# Minibinder variants against a PepSY domain-containing protein

The target is a PepSY domain-containing protein from Alphaproteobacteria.

Target sequence: MKRLLSLAAALTLTACSPATEPPAQPTQKPPESPPAAVDLPEGVRAAAIAAIPGLTIAEFERKEREGRVYYDVEGTRPDGSEVELDLLQEGEAYKVVEIQRDIDWTTAPDLVRATVKGLTPVRVIESTQTDASVIYELFAAGKPEKPSLEVRWKDGKADVLKEEWPH

Starting binder sequence: RDRYLRGPRFLYERLRRKLGERRLDEFLARLLARHPREAAFVARYYAGADEEYYSSGIINFFKRRGHRAEIEAALE

The two are predicted to dock like this:
């Protein structure tokens, strides 16, 4: 771990790595076989592919929260880009409730990019919502824990979201 | 939240289990060397961040940037 940080810095000509304890790793033993794409319920697979034609599903995770069942599905679009879909189980049906992917900031709409002041993001996540709005989650250097800024894109309008709601 | 910092841990944990810590470090160094553009983003993204977010975050970032097949090849 520490050696890798030094190697990454050397490759990028960045000076140093933090002198910290090795990261806390889960003590949980991972499964020996690949998850889970073959075990994905067909209804989830069908809904994911309907939302993203040509999706190749690589893995998934089933979650239960407050009596509701969600499926987080990860895969690859035909162009090779990775995406993640979150699906909610509603009886025998499955509804896509979020689609996420990493993007280059330069591919965000002009109005979204023009709205952002004082931040040159190093990572941008595009999050498409059920109402067709898109949330652009912008991360600053050295602050990977949560986005420093979020911009909502809907109906041709870009609005910087305030941190008024808890994350 | 884990999706932004560490990402899905299945691929990272499988690599660590398969390779052990030293060989995982060597693999990650090779991966960064083969992809200098992504390596530059990783260096900026984690500049000054706690090390605990770094190694699994590298795997998640590279996976999401189209390098899943290269990473999965190390599990074969």
């Amino acid at each position: 771990m520490k050696r890798l940080l030094s190697l990454a810095a050397a490759l990028t000509l960045t000076a140093c790595s933090p002198a910290t304890e090795p990261p806390a790793q889960p003590t949980q033993k991972p499964p020996e076989s690949p998850p889970a794409a073959v075990d994905l319920p067909e209804g989830v697979r069908a809904a994911a592919i309907a939302a993203i034609p040509g999706l190749t599903i690589a893995e998934f995770e089933r979650k239960e929260r407050e009596g509701r069942v969600y499926y987080d599905v990860e895969g690859t679009r035909p162009d090779g880009s990775e995406v993640e879909l979150d699906l909610l189980q509603e009886g025998e049906a499955y509804k896509v409730v979020e689609i996420q992917r990493d993007i280059d900031w330069t591919t965000a709409p002009d109005l979204v990019r023009a709205t952002v002041k004082g931040l040159t993001p190093v990572r941008v996540i595009e999050s498409t919502q059920t109402d067709a709005s898109v949330i652009y989650e912008l991360f600053a250097a050295g602050k990977p824990e949560k986005p420093s800024l979020e911009v909502r894109w809907k109906d041709g309008k870009a609005d910087v979201l305030k941190e008024e709601w808890p994350h | 939240r884990d999706r932004y910092l560490r990402g899905p841990r299945f691929l990272y944990e499988r690599l660590r289990r398969k390779l052990g810590e030293r060989r995982l470090d060597e693999f990650l160094a090779r991966l960064l060397a083969r992809h200098p553009r992504e390596a530059a983003f990783v260096a900026r993204y984690y500049a000054g961040a706690d090390e605990e977010y770094y190694s699994s975050g590298i795997i998640n970032f590279f996976k999401r940037r189209g390098h899943r097949a290269e990473i999965e090849a190390a599990l074969e």

All structures and outcomes here are a model's predictions, plausible but untested by experiment.

## The arginines of helices 4 and 5

Round 1 swaps the binder's arginine 65 to valine and arginine 68 to methionine. Arg65 forms a salt bridge with target Asp104, while Arg68 lies against target Ala58 and pairs with Glu59, Glu74 and Glu82. The predicted effect is negative, and the starting design remains the incumbent. The variant cannot be placed reliably, probably because neutral side chains no longer complement these acids.

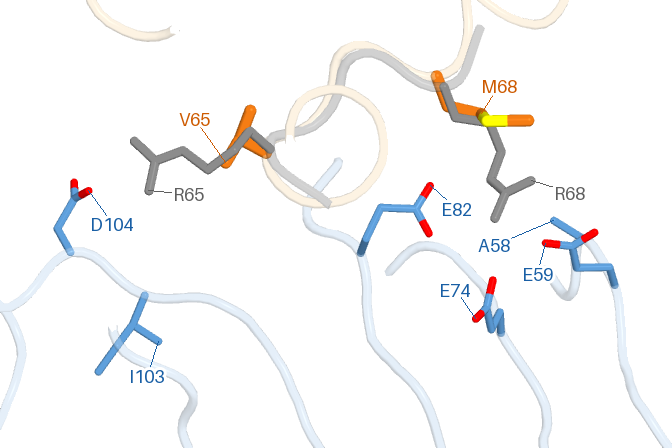
Arginine 65 to valine and arginine 68 to methionine, overlaid on the earlier pose near Glu59, Glu74, Glu82 and Asp104, with old side chains gray, new ones orange and target residues blue. In every panel, a dashed line is a polar contact in that particular model; the text follows the consensus of the predictions, so the two can differ.

## Helices 1 and 3

Round 2 changes arginine 9 to aspartate and tyrosine 45 to leucine. Arg9 has no regular partner; Tyr45 rests on target Val122, Arg123, Phe139 and Pro144, hydrogen bonding to Arg123 and, backbone to backbone, to Gly142. The modelled interaction gets weaker. No dependable pose emerges, so the contacts cannot say which swap is responsible.

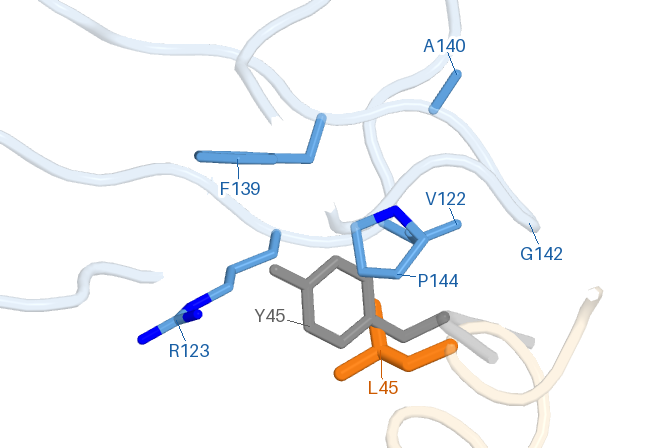
Tyrosine 45 to leucine, overlaid on the earlier pose beside target Val122, Arg123, Phe139 and Pro144.

Round 3 takes glutamate 13 to isoleucine and arginine 14 to tryptophan. Only Arg14 has a steady contact, with target Pro34. The predicted effect is about neutral, and the incumbent stays. Ile13 remains free and Trp14 settles on target Pro31, apparently just trading one proline for another.

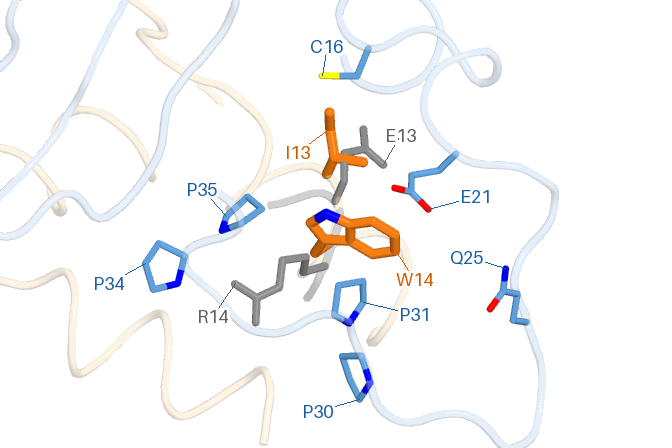
Glutamate 13 to isoleucine and arginine 14 to tryptophan, near target Pro31 and Pro34.

In round 4 the swaps are glutamate 13 to alanine and phenylalanine 41 to glutamine, neither of which starts with a lasting contact. The modelled interaction gets much stronger, and both carry forward in a new incumbent. Ala13 only grazes target Pro31, as Gln41 does Val122, but the pose shifts and binder Phe10 moves from target Glu61 to Pro34 and Pro35. The benefit may lie in that reseating, and neither swap can be credited alone.

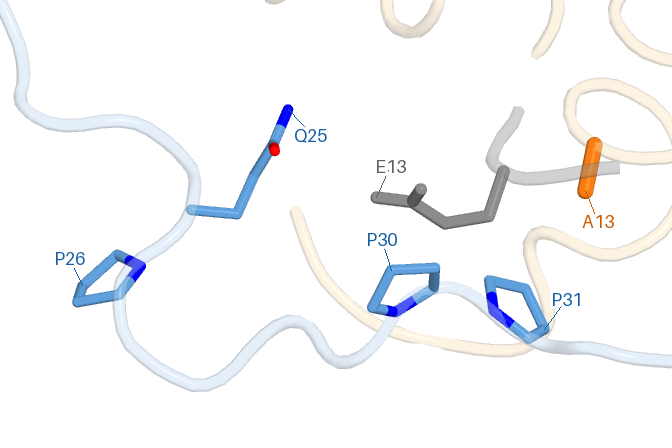
Glutamate 13 to alanine, near target Pro30 and Pro31.

Round 5 tries proline 8 to leucine with arginine 9 to aspartate. Pro8 sits on target Glu59, Phe60, Glu61 and Glu74, and Arg9 brushes Pro31 and Glu59. The predicted effect is strongly negative, leaving no trustworthy pose. Aspartate may be repelled by the glutamates, and losing proline may reshape helix 1.

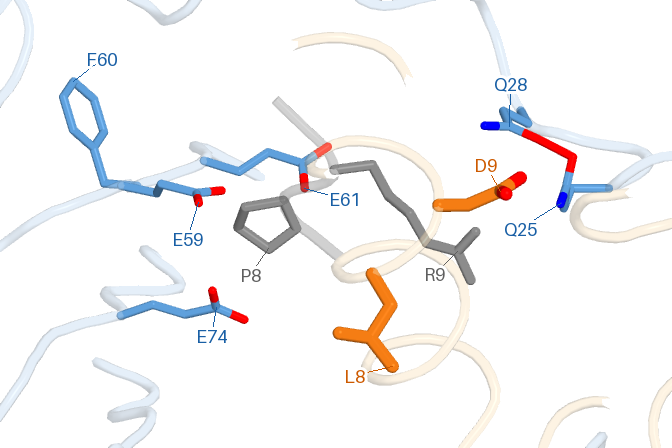
Proline 8 to leucine and arginine 9 to aspartate, overlaid on the earlier pose by target Glu59, Phe60, Glu61 and Glu74.

Round 6 swaps arginine 17 to valine and tyrosine 46 to phenylalanine. Arg17 hydrogen bonds to the backbone of target Glu32, and Tyr46 leans on target Pro144. Here the modelled interaction gets much weaker, and the binder's placement is uncertain. Valine cannot make a side-chain hydrogen bond and suits helices poorly, though the missing tyrosine hydroxyl could also matter.

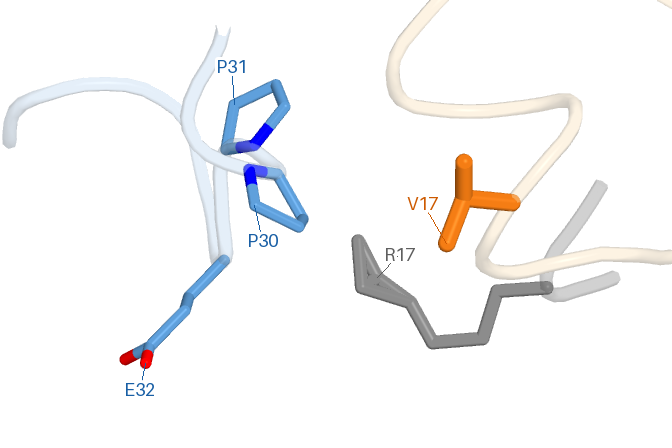
Arginine 17 to valine, overlaid on the earlier pose near target Pro30, Pro31 and Glu32.

## Helix 4 alongside helices 1 and 3

Round 7 changes phenylalanine 10 to glutamate and lysine 63 to glutamate. Phe10 lies along target Pro31, Ser33, Pro34, Pro35 and Glu59; binder Lys63 pairs with target Glu59 and Glu74. A large negative effect is predicted. Glu10 keeps Pro34 and gains a backbone hydrogen bond with Glu59, but Glu63 now faces target Glu59, Glu74 and Glu82. Turning attraction into repulsion probably contributes.

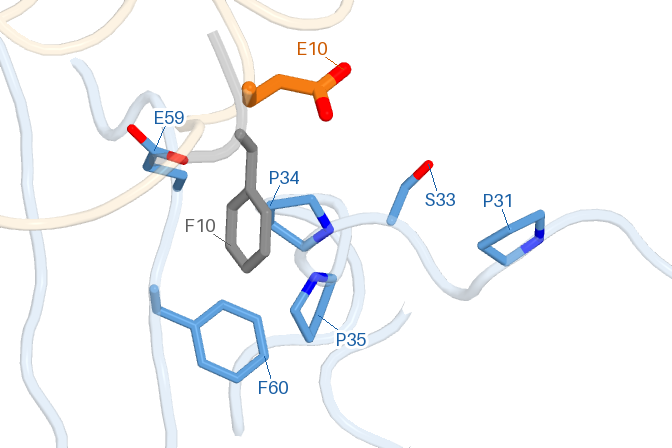
Phenylalanine 10 to glutamate, beside target Pro34, Pro35 and Glu59.

Round 8 combines tyrosine 45 to arginine with arginine 65 to serine. Tyr45 occupies the target's Val122, Arg123, Phe139 and Pro144 patch, and Arg65 pairs with target Asp104. The modelled interaction gets far weaker, with no reliable pose. Plausibly, arginine fits badly on a largely nonpolar patch that already carries a positive charge, while serine gives up the salt bridge.

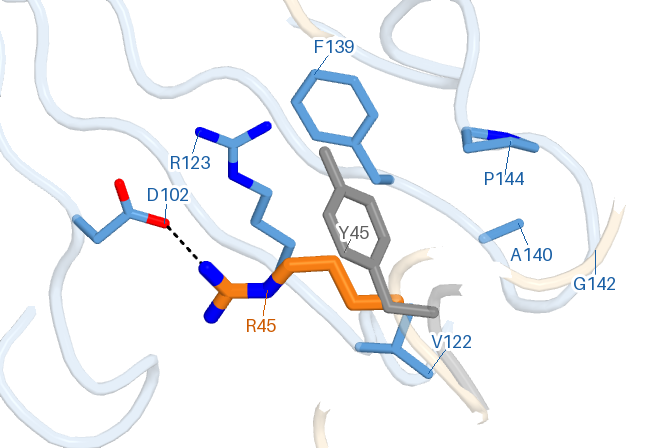
Tyrosine 45 to arginine, among target Val122, Arg123, Phe139 and Pro144.

Round 9 takes arginine 1 to histidine and arginine 44 to methionine. Arg1 skims target Glu145; Arg44 rests on target Val122 and shares a backbone hydrogen bond with Gly142. The predicted effect is strongly negative. No convincing pose is available to explain it, although losing positive charge may be costly against so acidic a target.

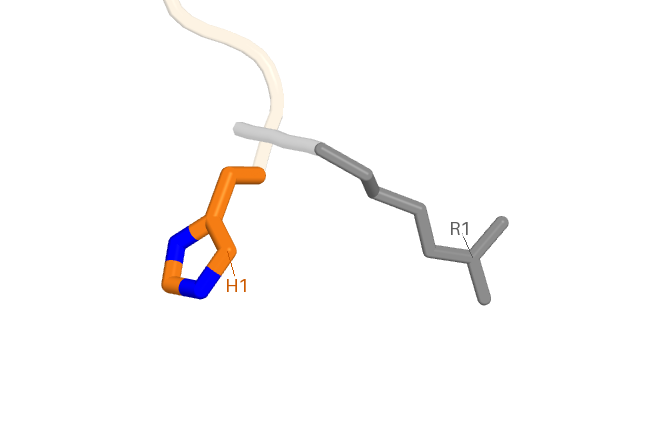
Arginine 1 to histidine, with no target residue near enough to draw.

In round 10 the swaps are phenylalanine 10 to methionine and arginine 64 to tryptophan. Phe10 lines the target's proline-rich stretch, and Arg64 bridges to target Glu74, Glu84 and Asp102, close to Arg123. The modelled interaction gets weaker. Met10 retains target Pro34, Pro35 and Glu59, while Trp64 hydrogen bonds to Glu74 and covers Glu84, Gln100, Arg101 and Asp102. That packing seems a poor substitute for charge pairing.

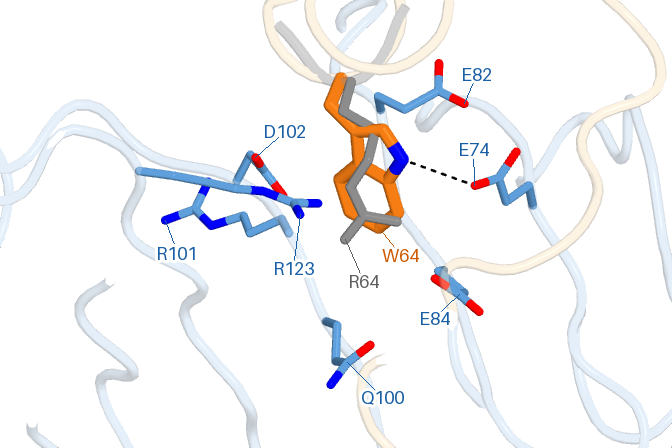
Arginine 64 to tryptophan, against target Glu74, Glu84, Gln100 and Asp102.

## Around the rim

Round 11 swaps leucine 28 to methionine and tyrosine 53 to serine. Leu28 has no consistent partner in the incumbent, and Tyr53 touches target Pro22. The modelled interaction is essentially unchanged, so neither swap is kept. Neither new residue engages the target steadily, suggesting that the Pro22 contact is dispensable.

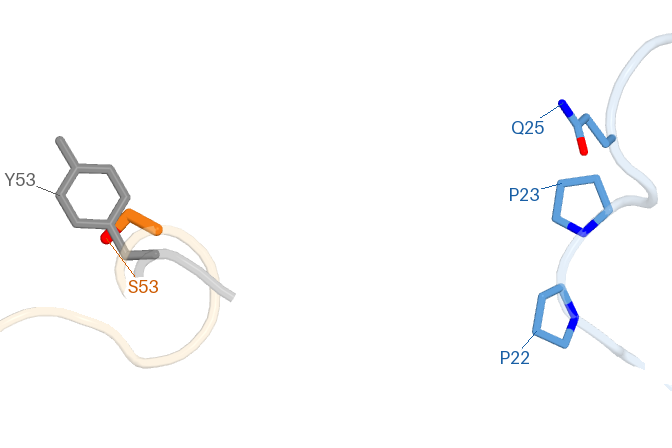
Tyrosine 53 to serine, near target Pro22, Pro23 and Gln25.

Round 12 tries leucine 5 to glutamate with phenylalanine 10 to proline. Binder Leu5 makes no regular contact, while Phe10 covers the target's proline-rich stretch and Glu59. The predicted effect is roughly neutral. Glu5 forms a salt bridge with target Arg123 and meets Pro144, whereas Pro10 hardly reaches Glu59. A gain may offset a loss, or the phenylalanine packing may count for little.

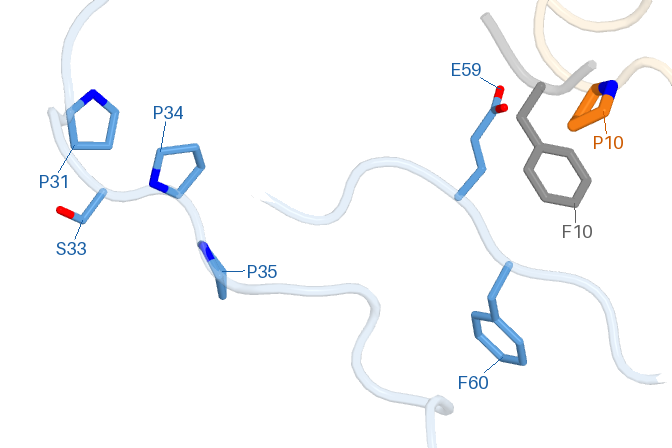
Phenylalanine 10 to proline, near target Pro31, Pro34 and Glu59.

Round 13 changes aspartate 50 to leucine and phenylalanine 61 to valine. Asp50, in a loop, lightly touches target Thr20, Glu21 and Pro22; Phe61, in helix 4, lies against target Arg123. The modelled interaction gets much weaker. Neither replacement holds a contact, and binder Arg64 loses target Glu74 as the pose shifts. Valine may be too short to reach Arg123, though the loop swap could share the blame.

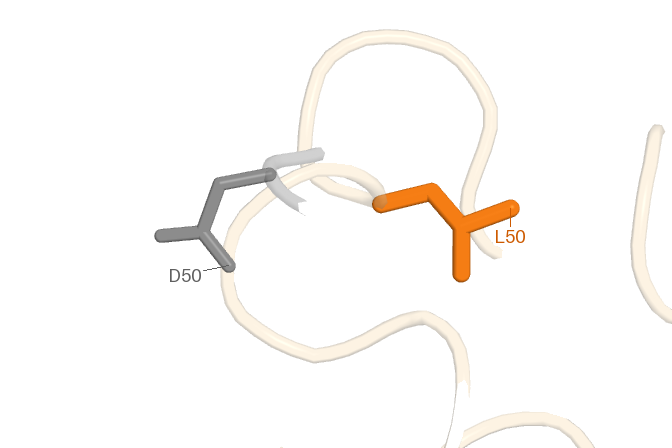
Aspartate 50 to leucine, with the old binder overlaid on the new pose and no target residue within drawing range.

Round 14 pairs leucine 32 to phenylalanine with phenylalanine 61 to leucine. Leu32 lacks a steady partner, and Phe61 rests on target Arg123. Little net effect is predicted, and the incumbent stands. Phe32 picks up target Leu4, and Leu61 still reaches Arg123, which hints that position 61 needs nonpolar reach more than an aromatic ring.

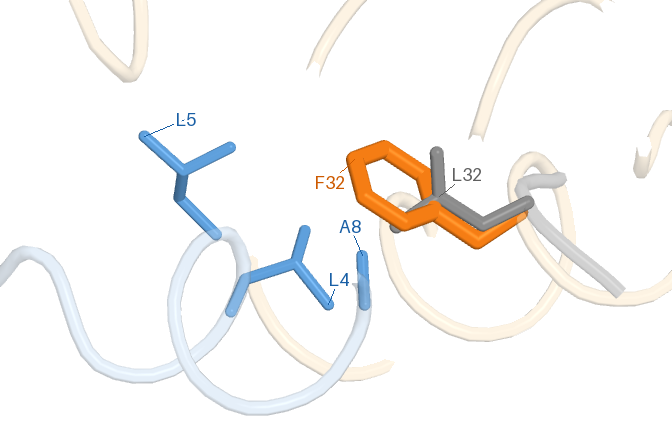
Leucine 32 to phenylalanine, beside target Leu4, Leu5 and Ala8.

## Helices 4 and 5 and the preceding loop

Round 15 swaps lysine 63 to leucine and arginine 68 to lysine. Both original residues pair with target Glu59 and Glu74, and Arg68 also with Glu82. The predicted effect is negative. Leu63 lies against Glu82, while Lys68 keeps only the Glu82 salt bridge and hydrogen bonds to target Thr76. Poorer charge pairing with the glutamate cluster is the likely cost.

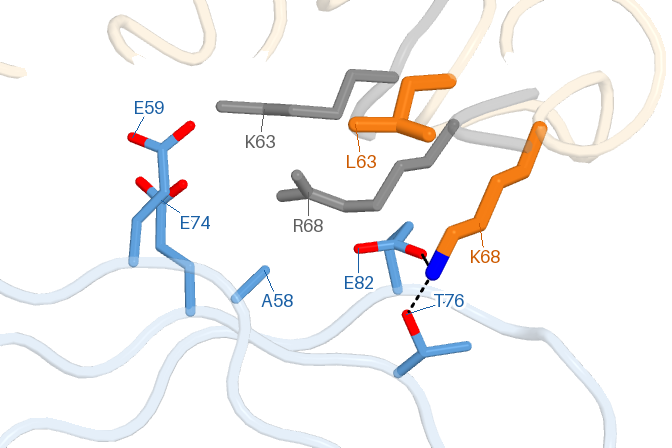
Lysine 63 to leucine and arginine 68 to lysine, facing target Glu59, Glu74, Thr76 and Glu82.

Round 16 takes glycine 48 to serine and tyrosine 54 to phenylalanine. Gly48 has glancing contact with target Pro18 and Glu21, as Tyr54 does with target Leu5. The modelled interaction stays about level. Ser48 meets target Gly142, and Phe54 nestles against target Met1, Lys2 and Leu5. Binder Tyr45 loses its backbone bond to Gly142, however, so gains and losses may cancel.

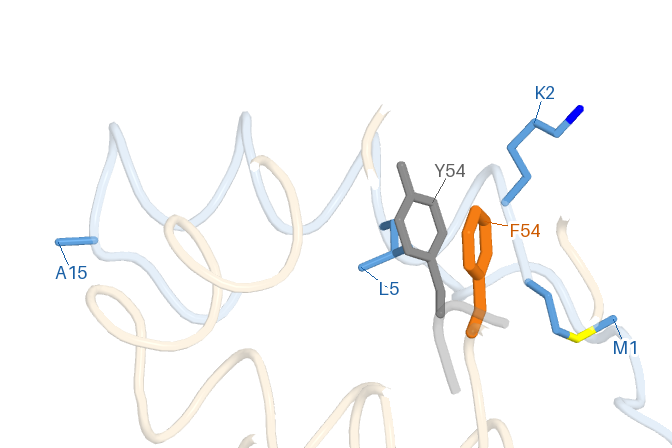
Tyrosine 54 to phenylalanine, near target Met1, Lys2 and Leu5.

## Helix 1 and the patch around target Pro144

Round 17 changes phenylalanine 10 to arginine and tyrosine 45 to leucine. Phe10 lies on the target's proline-rich stretch and Glu59, and Tyr45 on target Val122, Arg123, Phe139 and Pro144. The predicted effect is positive, and this variant becomes the incumbent. Arg10 hydrogen bonds to the backbone of target Phe60. Leu45 keeps Val122, Arg123, Pro144 and the Gly142 backbone bond. In the shifted pose, binder Tyr53 reaches Pro144, and Arg65 adds contacts with target Asp102 and Ile103.

Arginine probably suits these acidic surroundings, but neither swap is isolated. Since leucine 45 also appears in round 2, that setback may reflect the accompanying aspartate or the different background.

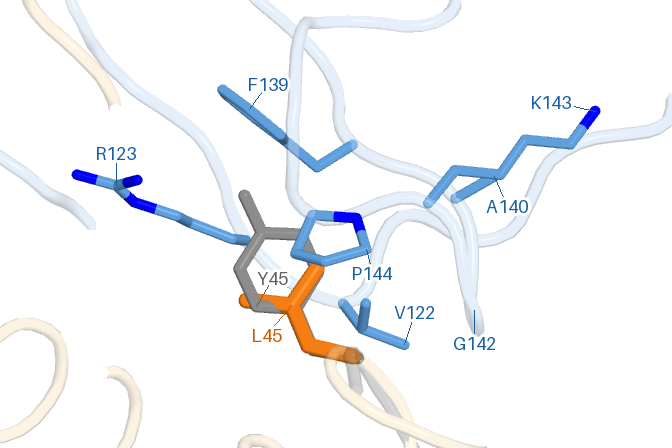
Tyrosine 45 to leucine, with the old binder overlaid on the new pose beside target Val122, Arg123, Gly142 and Pro144.

Round 18 swaps arginine 3 to phenylalanine and arginine 16 to tyrosine. Binder Arg3 forms a salt bridge with target Glu98, and Arg16 just brushes the target's own Arg3. The modelled interaction gets weaker. Phe3 finds no stable partner, Tyr16 lands on target Pro30, and the contacts just gained by Tyr53 and Arg65 disappear. Losing the Glu98 pairing is a plausible contributor.

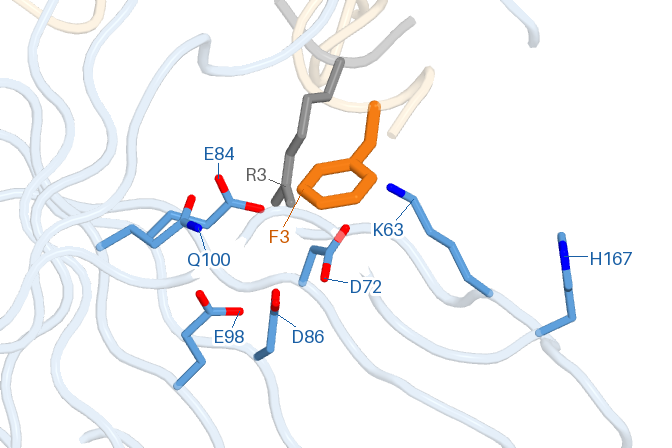
Arginine 3 to phenylalanine, near target Asp86, Glu98 and Gln100.

## The whole interface

The best design is that of round 17, whose modelled interaction is much stronger than the start's. It carries glutamate 13 to alanine, phenylalanine 41 to glutamine, phenylalanine 10 to arginine and tyrosine 45 to leucine, and its interface is predicted with confidence.

Final binder sequence: RDRYLRGPRRLYARLRRKLGERRLDEFLARLLARHPREAAQVARLYAGADEEYYSSGIINFFKRRGHRAEIEAALE

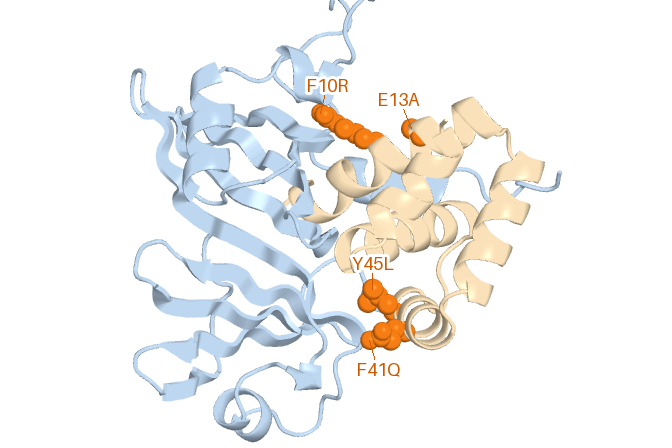
The final complex, with the target pale blue, the binder pale orange and side chains that differ from the start as orange spheres.

The predictions favor a binder that brings positive charge to the target's acidic strands. Binder Lys63 and Arg68 serve the cluster of target Glu59, Glu74 and Glu82; Arg64 pairs with Glu84 and Asp102, Arg65 with Asp104, and Arg3 with Glu98.

They also favor close packing beside those charges. Binder Arg44 and Leu45 rest on target Val122 and bond to the Gly142 backbone, with either leucine or tyrosine workable at position 45. Binder Tyr46 and Tyr53 cover target Pro144, and phenylalanine or leucine at position 61 reaches target Arg123. Binder Tyr4, never varied, hydrogen bonds to target Glu137 and lies against Phe139. Alanine 13 with glutamine 41 is favored as a pair, as is arginine 10 with leucine 45.

Because every swap comes with a partner, the warnings are inferences. The predictions disfavor acids at binder positions 9 and 63, neutral replacements for the salt-bridging residues, arginine at 45 and valine at 61. Added hydrophobic contact with the target's N-terminal stretch brings no clear predicted benefit in itself.